The target is the bacterial nicotinamide-nucleotide amidohydrolase PncC: MNILFEKIDFLIKELNAKTEKKIARILFNNSMTISVAESCTGGLISSRLTDIAGSSSYIKNNFVTYSNDAKINLLGVNPQTLEEHGAVSEECALEMAEGLYNKLNKDKSSSCDITLSITGIAGPGGATADKNVGLVYVAVKNKYSKKVKKFQINPKHCRKTMKLIFSQKALDFLFEFLQET

The starting design is a 92-residue helical minibinder: SIADYKEQLQYSFEQLNDVDEEDLKRLIAITQDVIGQAERDIAQLEAKIAAGAAKDPNSPEVRRDRRILRELKEVLEVLRQILAKQRRLRAQ

Co-folded model of the target and the binder:
């Protein structure tokens, strides 16, 4: 039984690994670096990106800012943004990506070309009156621009499937961003 | 849980498209290996249930094992759907 579940975990990873390979090729060929600020995904985006051999050449600093205090203290998210819009918001996602970007590029000893952030409601709990399970915002930033995208995923997915879908949406959006730039 | 794995496999099935020939060959081999393991585990569980039911068909252990068996068969069906889709994609 345990061997079967290990094999299923491996198969799931391999079936879904296409996007991170495409991202890796672009980052490597253009000598670009990326850092990630996760929340609801718990490190799954970082895990998927680091599954690519040689990924240490383009991955720099990844944070799992799971609490509002972590978003404020580590990434410089404005406390008023969290009060007015909540952590799962366009505004918070943009501030997470921009805050990470500014943090890493303030000091010459560390630099980063692209930042990616994600905040959402993976469920089964965490819904509010106006925000359902499956709501997620993904933001990307480079030197010239920043973008954010909202997704609403079917709220009936279990937490593990929801995290998988969130990570895929984030990687797809990142890939789209890289192709435009 | 087994139901979580089933759902993740169903998602992966729905997203499966446009994979190059060499990756598809490798994925088919991995999928076949997982199916073989599932079939072995199901056979072992079927034998366990038969032995347990002969002693006490209504025991909590037999009931639990029958539920697990049903869930594993559902996972196996999704795995077989993945394999069939992979083979269809390869034939294109």
């Amino acid at each position: 039984m345990n061997i079967l579940f290990e094999k299923i975990d491996f198969l799931i990873k391999e079936l879904n690994a296409k996007t991170e390979k495409k991202i890796a090729r672009i980052l490597f060929n253009n000598s670009m670096t990326i850092s990630v600020a996760e929340s609801c995904t718990g490190g799954l985006i970082s895990s998927r990106l680091t599954d690519i051999a040689g990924s240490s050449s383009y991955i720099k600093n990844n944070f799992v800012t799971y609490s509002n205090d972590a978003k404020i203290n580590l990434l410089g998210v404005n406390p008023q943004t969290l009060e007015e819009h909540g952590a799962v918001s366009e505004e918070c996602a943009l501030e997470m990506a921009e805050g990470l970007y500014n943090k890493l590029n303030k000091d010459k000893s560390s630099s980063c070309d692209i930042t990616l952030s994600i905040t959402g409601i993976a469920g089964p709990g965490g819904a509010t009156a106006d925000k359902n399970v499956g709501l997620v915002y993904v933001a990307v930033k480079n030197k010239y621009s920043k973008k954010v995208k909202k997704f609403q995923i079917n709220p009936k997915h279990c937490r593990k499937t929801m995290k998988l879908i969130f990570s895929q949406k984030a990687l797809d959006f990142l890939f789209e961003f890289l192709q435009e730039t | 849980s087994i139901a979580d794995y089933k759902e993740q496999l169903q998602y992966s099935f729905e997203q499966l498209n446009d994979v190059d020939e060499e990756d598809l060959k490798r994925l088919i081999a991995i999928t076949q290996d997982v199916i073989g393991q599932a079939e072995r585990d199901i056979a072992q569980l079927e034998a366990k249930i038969a032995a347990g039911a002969a002693k006490d068909p209504n025991s909590p252990e037999v009931r639990r094992d029958r539920r697990i068996l049903r869930e594993l068969k559902e996972v196996l069906e999704v795995l077989r759907q993945i394999l069939a889709k992979q083979r269809r994609l390869r034939a294109q």

The site combines the target's N-terminal stretch, Met1 to Lys21 and mostly helix, with a patch from His157 to Gln168. The binder's first helix spans both, its second lies along the N-terminal stretch, and its third makes limited contact. All structures and binding changes here are computed predictions, not observations. Each design mutates the best so far, the incumbent.

## Position 11

What does phenylalanine in place of Tyr11 do? Predicted stability stays about the same, and the incumbent remains. Either ring rests on target Leu164 and Ile165, with phenylalanine also reaching Gln168, so this first-helix hydroxyl looks dispensable.

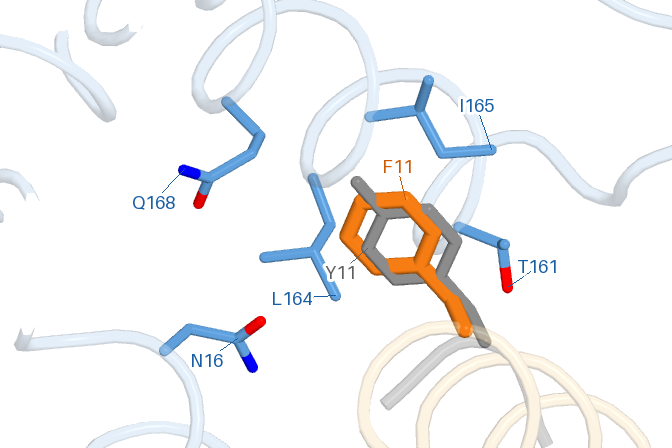
Phenylalanine (orange) in place of Tyr11 (gray), with target Leu164, Ile165 and Gln168 (blue). Only one of the repeated predictions is pictured each time, with dashes for its possible hydrogen bonds; the text follows the consensus of the predictions, so the two can differ.

## Position 27

Does isoleucine in place of Leu27, in the second helix, matter? The mutation is predicted to be neutral and is not kept. Isoleucine still meets target Glu14 but leaves Leu15, apparently at little cost.

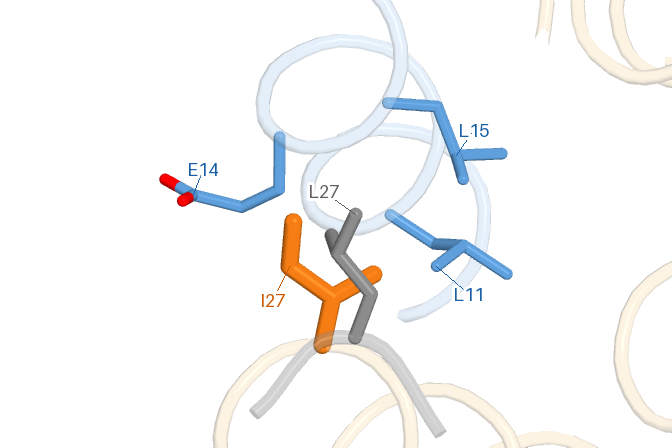
Isoleucine in place of Leu27, with target Leu11, Glu14 and Leu15.

## Position 33

How about glutamate in place of Asp33? The modelled complex is about as stable as before, so aspartate stays. Both acids reach from the second helix to form a salt bridge with target Lys7.

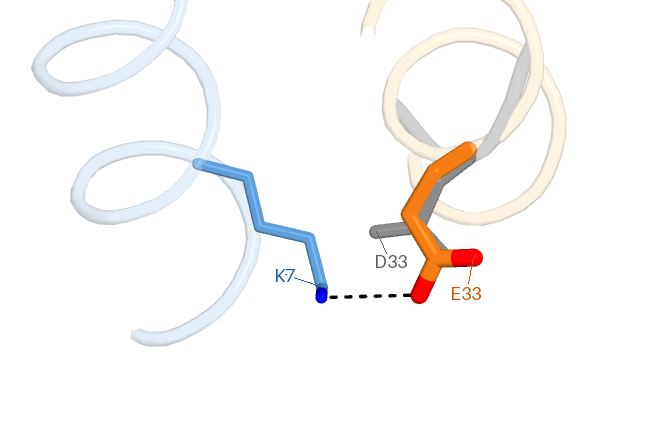
Glutamate in place of Asp33, with target Lys7.

## Positions 3 and 86

What comes of methionine in place of Ala3 and leucine in place of Gln86? Together they are predicted to stabilize the complex, and this design becomes the incumbent.

Position 3, in the first helix, has no lasting target contact before or after, while position 86, in the third, loses a glancing one with target Leu15. Binder Leu16 now settles against that leucine, but the mutations' own contacts don't explain the gain.

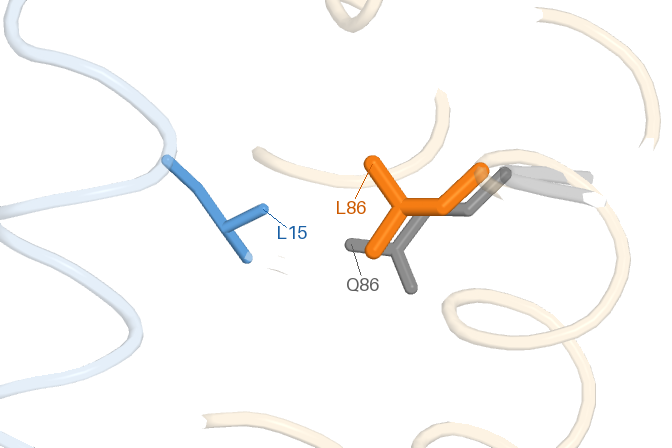
Leucine in place of Gln86, with target Leu15.

## Positions 5 and 26

And methionine in place of Tyr5, with tyrosine in place of Arg26? The pair is predicted to destabilize the complex and is dropped. Methionine keeps the first helix against target Phe5 and Ile8 but loses tyrosine's hydrogen bond to Asp9. In the second helix, a salt bridge to target Glu14 gives way to a hydrogen bond and packing. Either loss could be responsible.

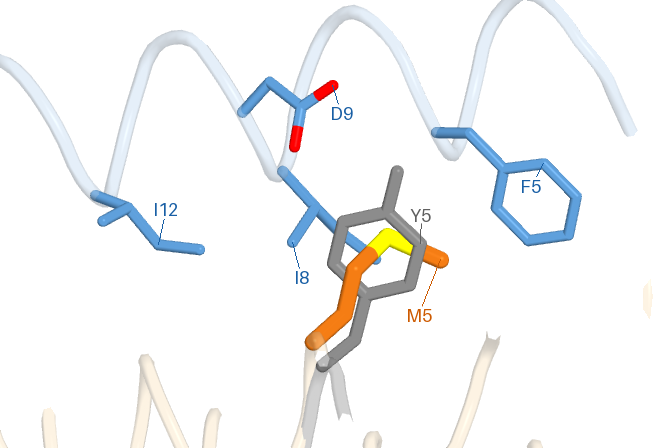
Methionine in place of Tyr5, with target Phe5, Ile8 and Asp9.

## Position 27 again

What happens with glutamine in place of Leu27? Predicted stability hardly moves, and leucine stays. Glutamine still touches target Leu15 and hydrogen-bonds to the backbone of Glu14, perhaps offsetting contacts lost by binder Leu16 and Asn17.

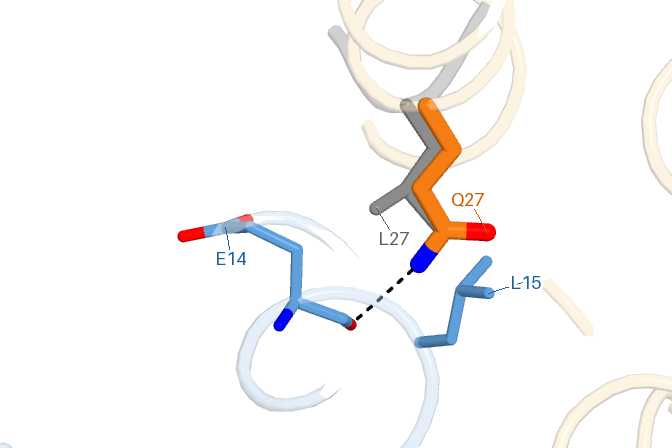
Glutamine in place of Leu27, with target Glu14 and Leu15.

## Position 12

How does valine in place of Ser12, in the first helix, fare? It is predicted to destabilize the complex, so serine remains. Both touch target Leu15, but valine has no hydroxyl to hydrogen-bond with target Asn16. That is a likely cause, although binder Asn17 also loses a backbone hydrogen bond to target Lys18.

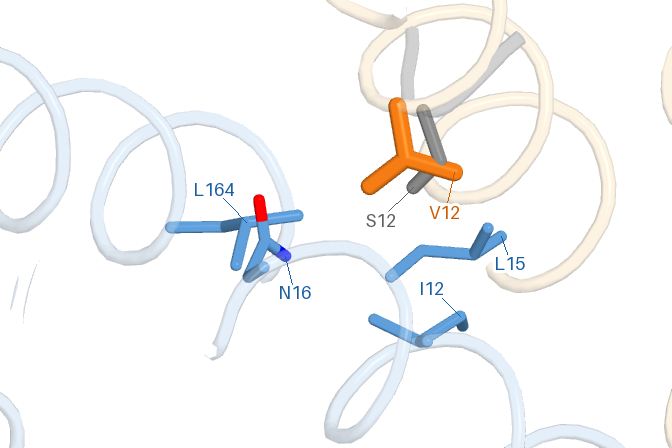
Valine in place of Ser12, with target Leu15 and Asn16.

## Positions 7 and 11

What about glutamine in place of Glu7 plus serine in place of Tyr11? The prediction is a destabilized complex, and neither is kept. Glutamate lies against target His157, Cys158 and Thr161, hydrogen-bonding to the histidine and the cysteine's backbone, whereas glutamine only grazes His157. Serine, much smaller than tyrosine, loses target Leu164 and Ile165. Both mutations withdraw contacts from the same patch, so their effects can't be separated.

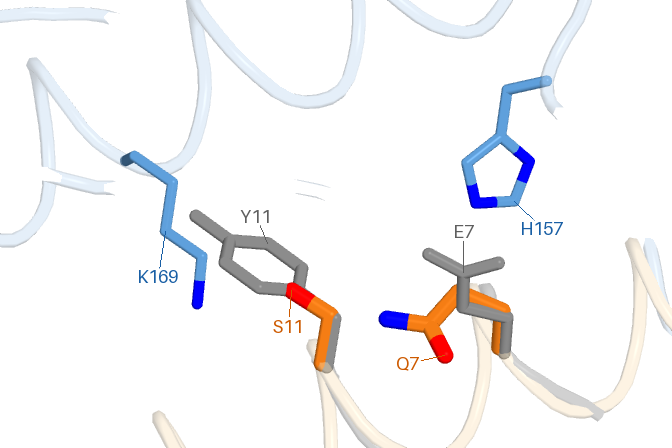
Glutamine in place of Glu7 and serine in place of Tyr11, with the old binder overlaid on the new pose and target His157 and Lys169 drawn.

## Positions 4 and 72

What follows from arginine in place of both Asp4 and Leu72? This design is predicted to destabilize the complex severely and is set aside. In the first helix, Arg4 retains contact with target Cys158 but brings a positive charge close to Lys160. In the third, Arg72 trades packing against target Met1 for faint contact with Asn2, Leu4 and Phe5. Repulsion and lost hydrophobic packing may both contribute.

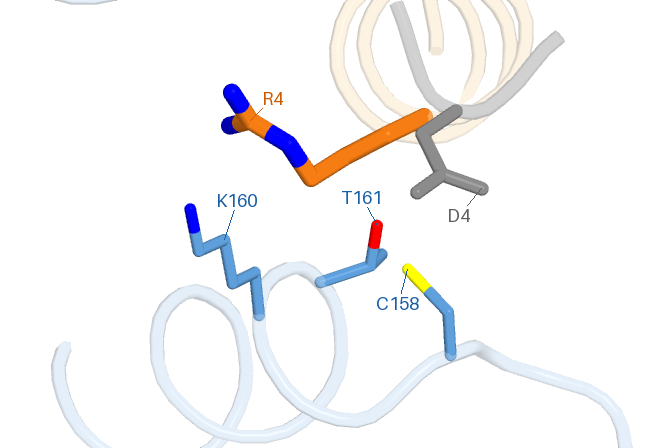
Arginine in place of Asp4, with target Cys158 and Lys160.

## Positions 5 and 18

How do proline in place of Tyr5 and asparagine in place of Asp18 compare with the incumbent? A large destabilization is predicted, and the incumbent stands. Loop residue 18 keeps its backbone hydrogen bond to target Lys18. Proline touches target Phe5 but gives up Ile8 and Asp9, and it can also distort helices. It is the likelier cause, though it is not tested alone.

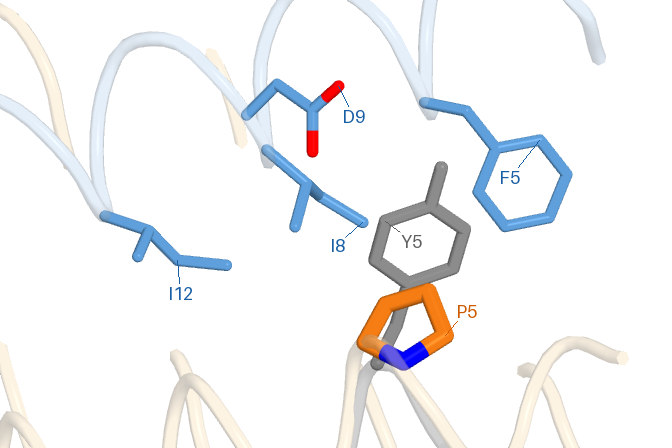
Proline in place of Tyr5, with target Phe5, Ile8 and Asp9.

## Position 8

What does methionine in place of Gln8 bring? This first-helix mutation is predicted to stabilize the complex and is carried forward. Its target neighbours remain Ile12, Lys160 and Thr161. A flexible, nonpolar side chain plausibly suits the isoleucine and the carbon portions of the other two better than an amide does.

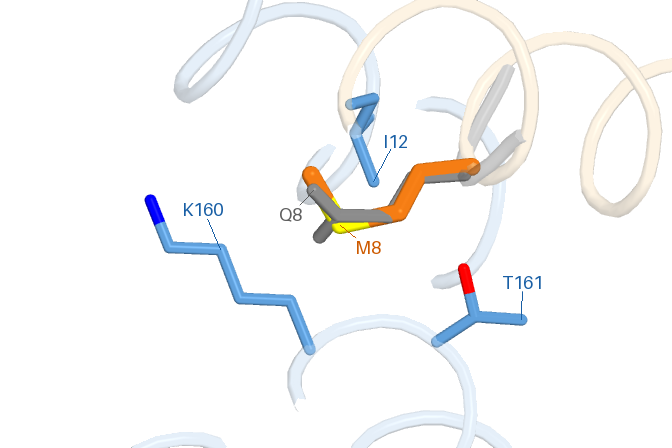
Methionine in place of Gln8, with target Ile12, Lys160 and Thr161.

## Position 7

Does aspartate in place of Glu7 make a difference? It is predicted to stabilize the complex, giving a new incumbent. The shorter acid preserves glutamate's contacts and adds a hydrogen bond to target Thr161. That threonine also gains a backbone hydrogen bond from binder Met8 and packing from binder Tyr11, suggesting that the first helix sits more snugly.

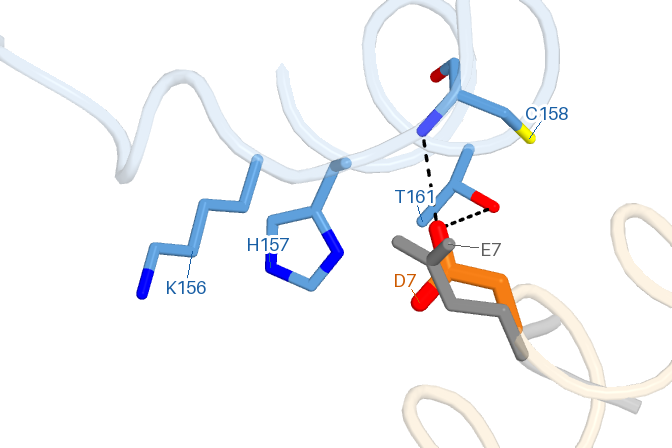
Aspartate in place of Glu7, with target His157, Cys158 and Thr161.

## Positions 16 and 31

What of tyrosine in place of Leu16 and tryptophan in place of Thr31? They are predicted to destabilize the complex greatly, and both are discarded. Loop residue 16 still touches target Leu15, and the second-helix tryptophan reaches it too while keeping target Leu11. However, binder Asn17 and Asp18 lose hydrogen bonds to target Lys18, and binder Asp23 loses its salt bridge to target Lys21. The added bulk may displace this region.

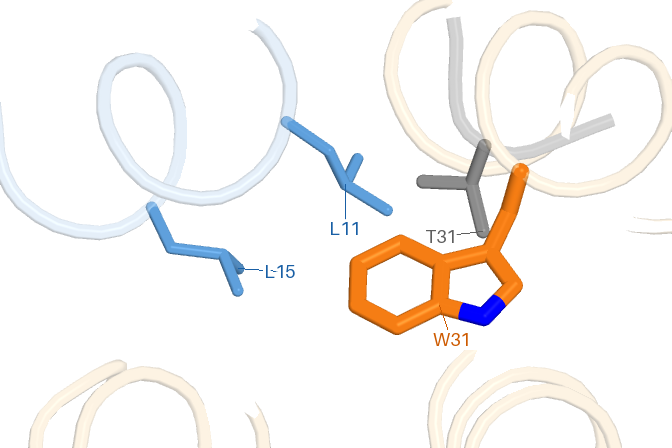
Tryptophan in place of Thr31, with target Leu11 and Leu15.

## Position 31

And lysine in place of Thr31? Strong destabilization is predicted, so threonine stays. Lysine still meets target Leu11, while binder Asn17 loses a hydrogen bond to target Lys18. Fitting a long, charged side chain against a hydrophobic surface is probably costly.

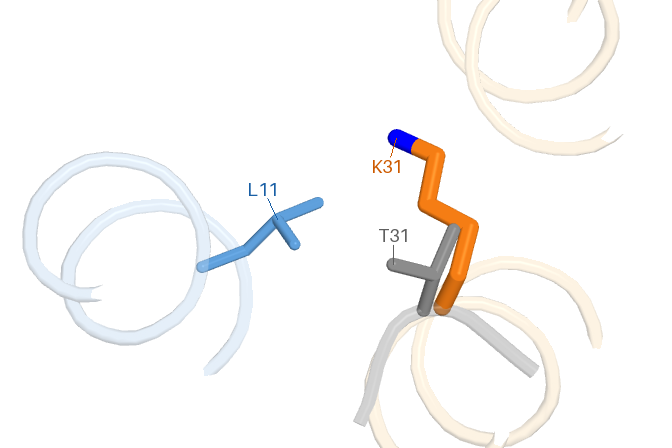
Lysine in place of Thr31, with target Leu11.

## Positions 7 and 68

Where do lysine in place of Asp7 and valine in place of Ile68 lead? They are predicted to destabilize the complex sharply and are not adopted. Lysine touches only target Cys158, losing the acid's hydrogen bonds to that residue's backbone, His157 and Thr161. Third-helix residue 68 just brushes target Met1 either way, so the charge reversal seems the likelier explanation.

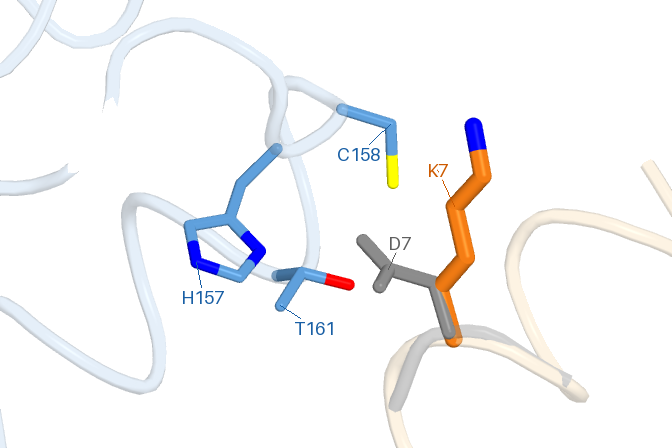
Lysine in place of Asp7, with target His157, Cys158 and Thr161.

## Positions 8 and 33

What results from tyrosine in place of Met8 and asparagine in place of Asp33? The complex is predicted to be far less stable, and the incumbent holds. Tyrosine keeps target Ile12 and Lys160 but exchanges Thr161 for Leu164, and binder Asp7 and Tyr11 also lose interactions with that threonine. Asparagine reduces the salt bridge with target Lys7 to a hydrogen bond. The ring's bulk, the missing charge or both could matter.

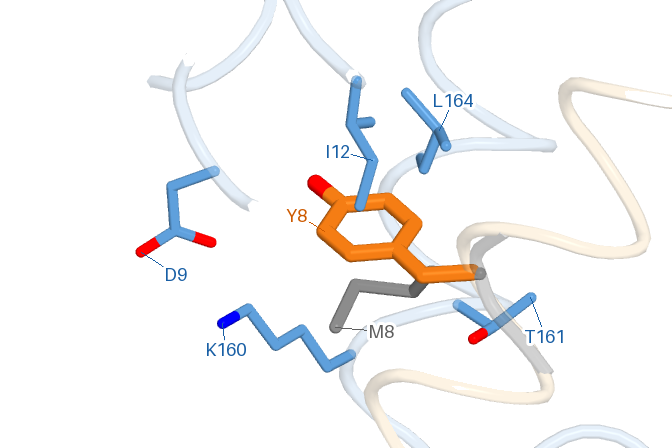
Tyrosine in place of Met8, with target Ile12, Lys160, Thr161 and Leu164.

## What the predictions favor

The best design carries Met3, Asp7, Met8 and Leu86, and is predicted to form a far more stable complex than the starting design: SIMDYKDMLQYSFEQLNDVDEEDLKRLIAITQDVIGQAERDIAQLEAKIAAGAAKDPNSPEVRRDRRILRELKEVLEVLRQILAKLRRLRAQ

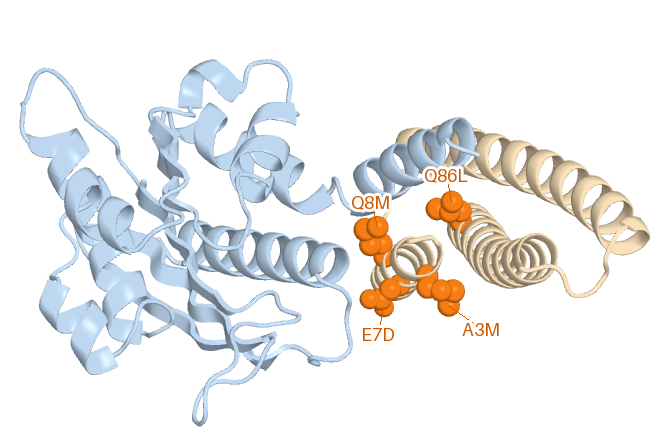
The final complex, with the target pale blue, the binder pale orange and the mutated side chains as orange spheres.

On the binder's first helix, the predictions favor a short acid at 7 for target His157, Cys158 and Thr161, a flexible nonpolar residue at 8, and a small hydrogen-bonding one at 12. Paired mutations suggest, less firmly, keeping tyrosine at 5 and a ring at 11. Met3 and Leu86 are supported only as a pair.

On the second helix, they favor a compact, uncharged residue at 31 against target Leu11, and probably charges at 26 and 33 that complement target Glu14 and Lys7. Position 27 tolerates isoleucine or glutamine. Valine at 12 and lysine at 31 are best avoided. So, on the evidence of paired mutations, are positive charges at 4, 7 and 72, proline at 5, and bulky rings at 8, 16 and 31.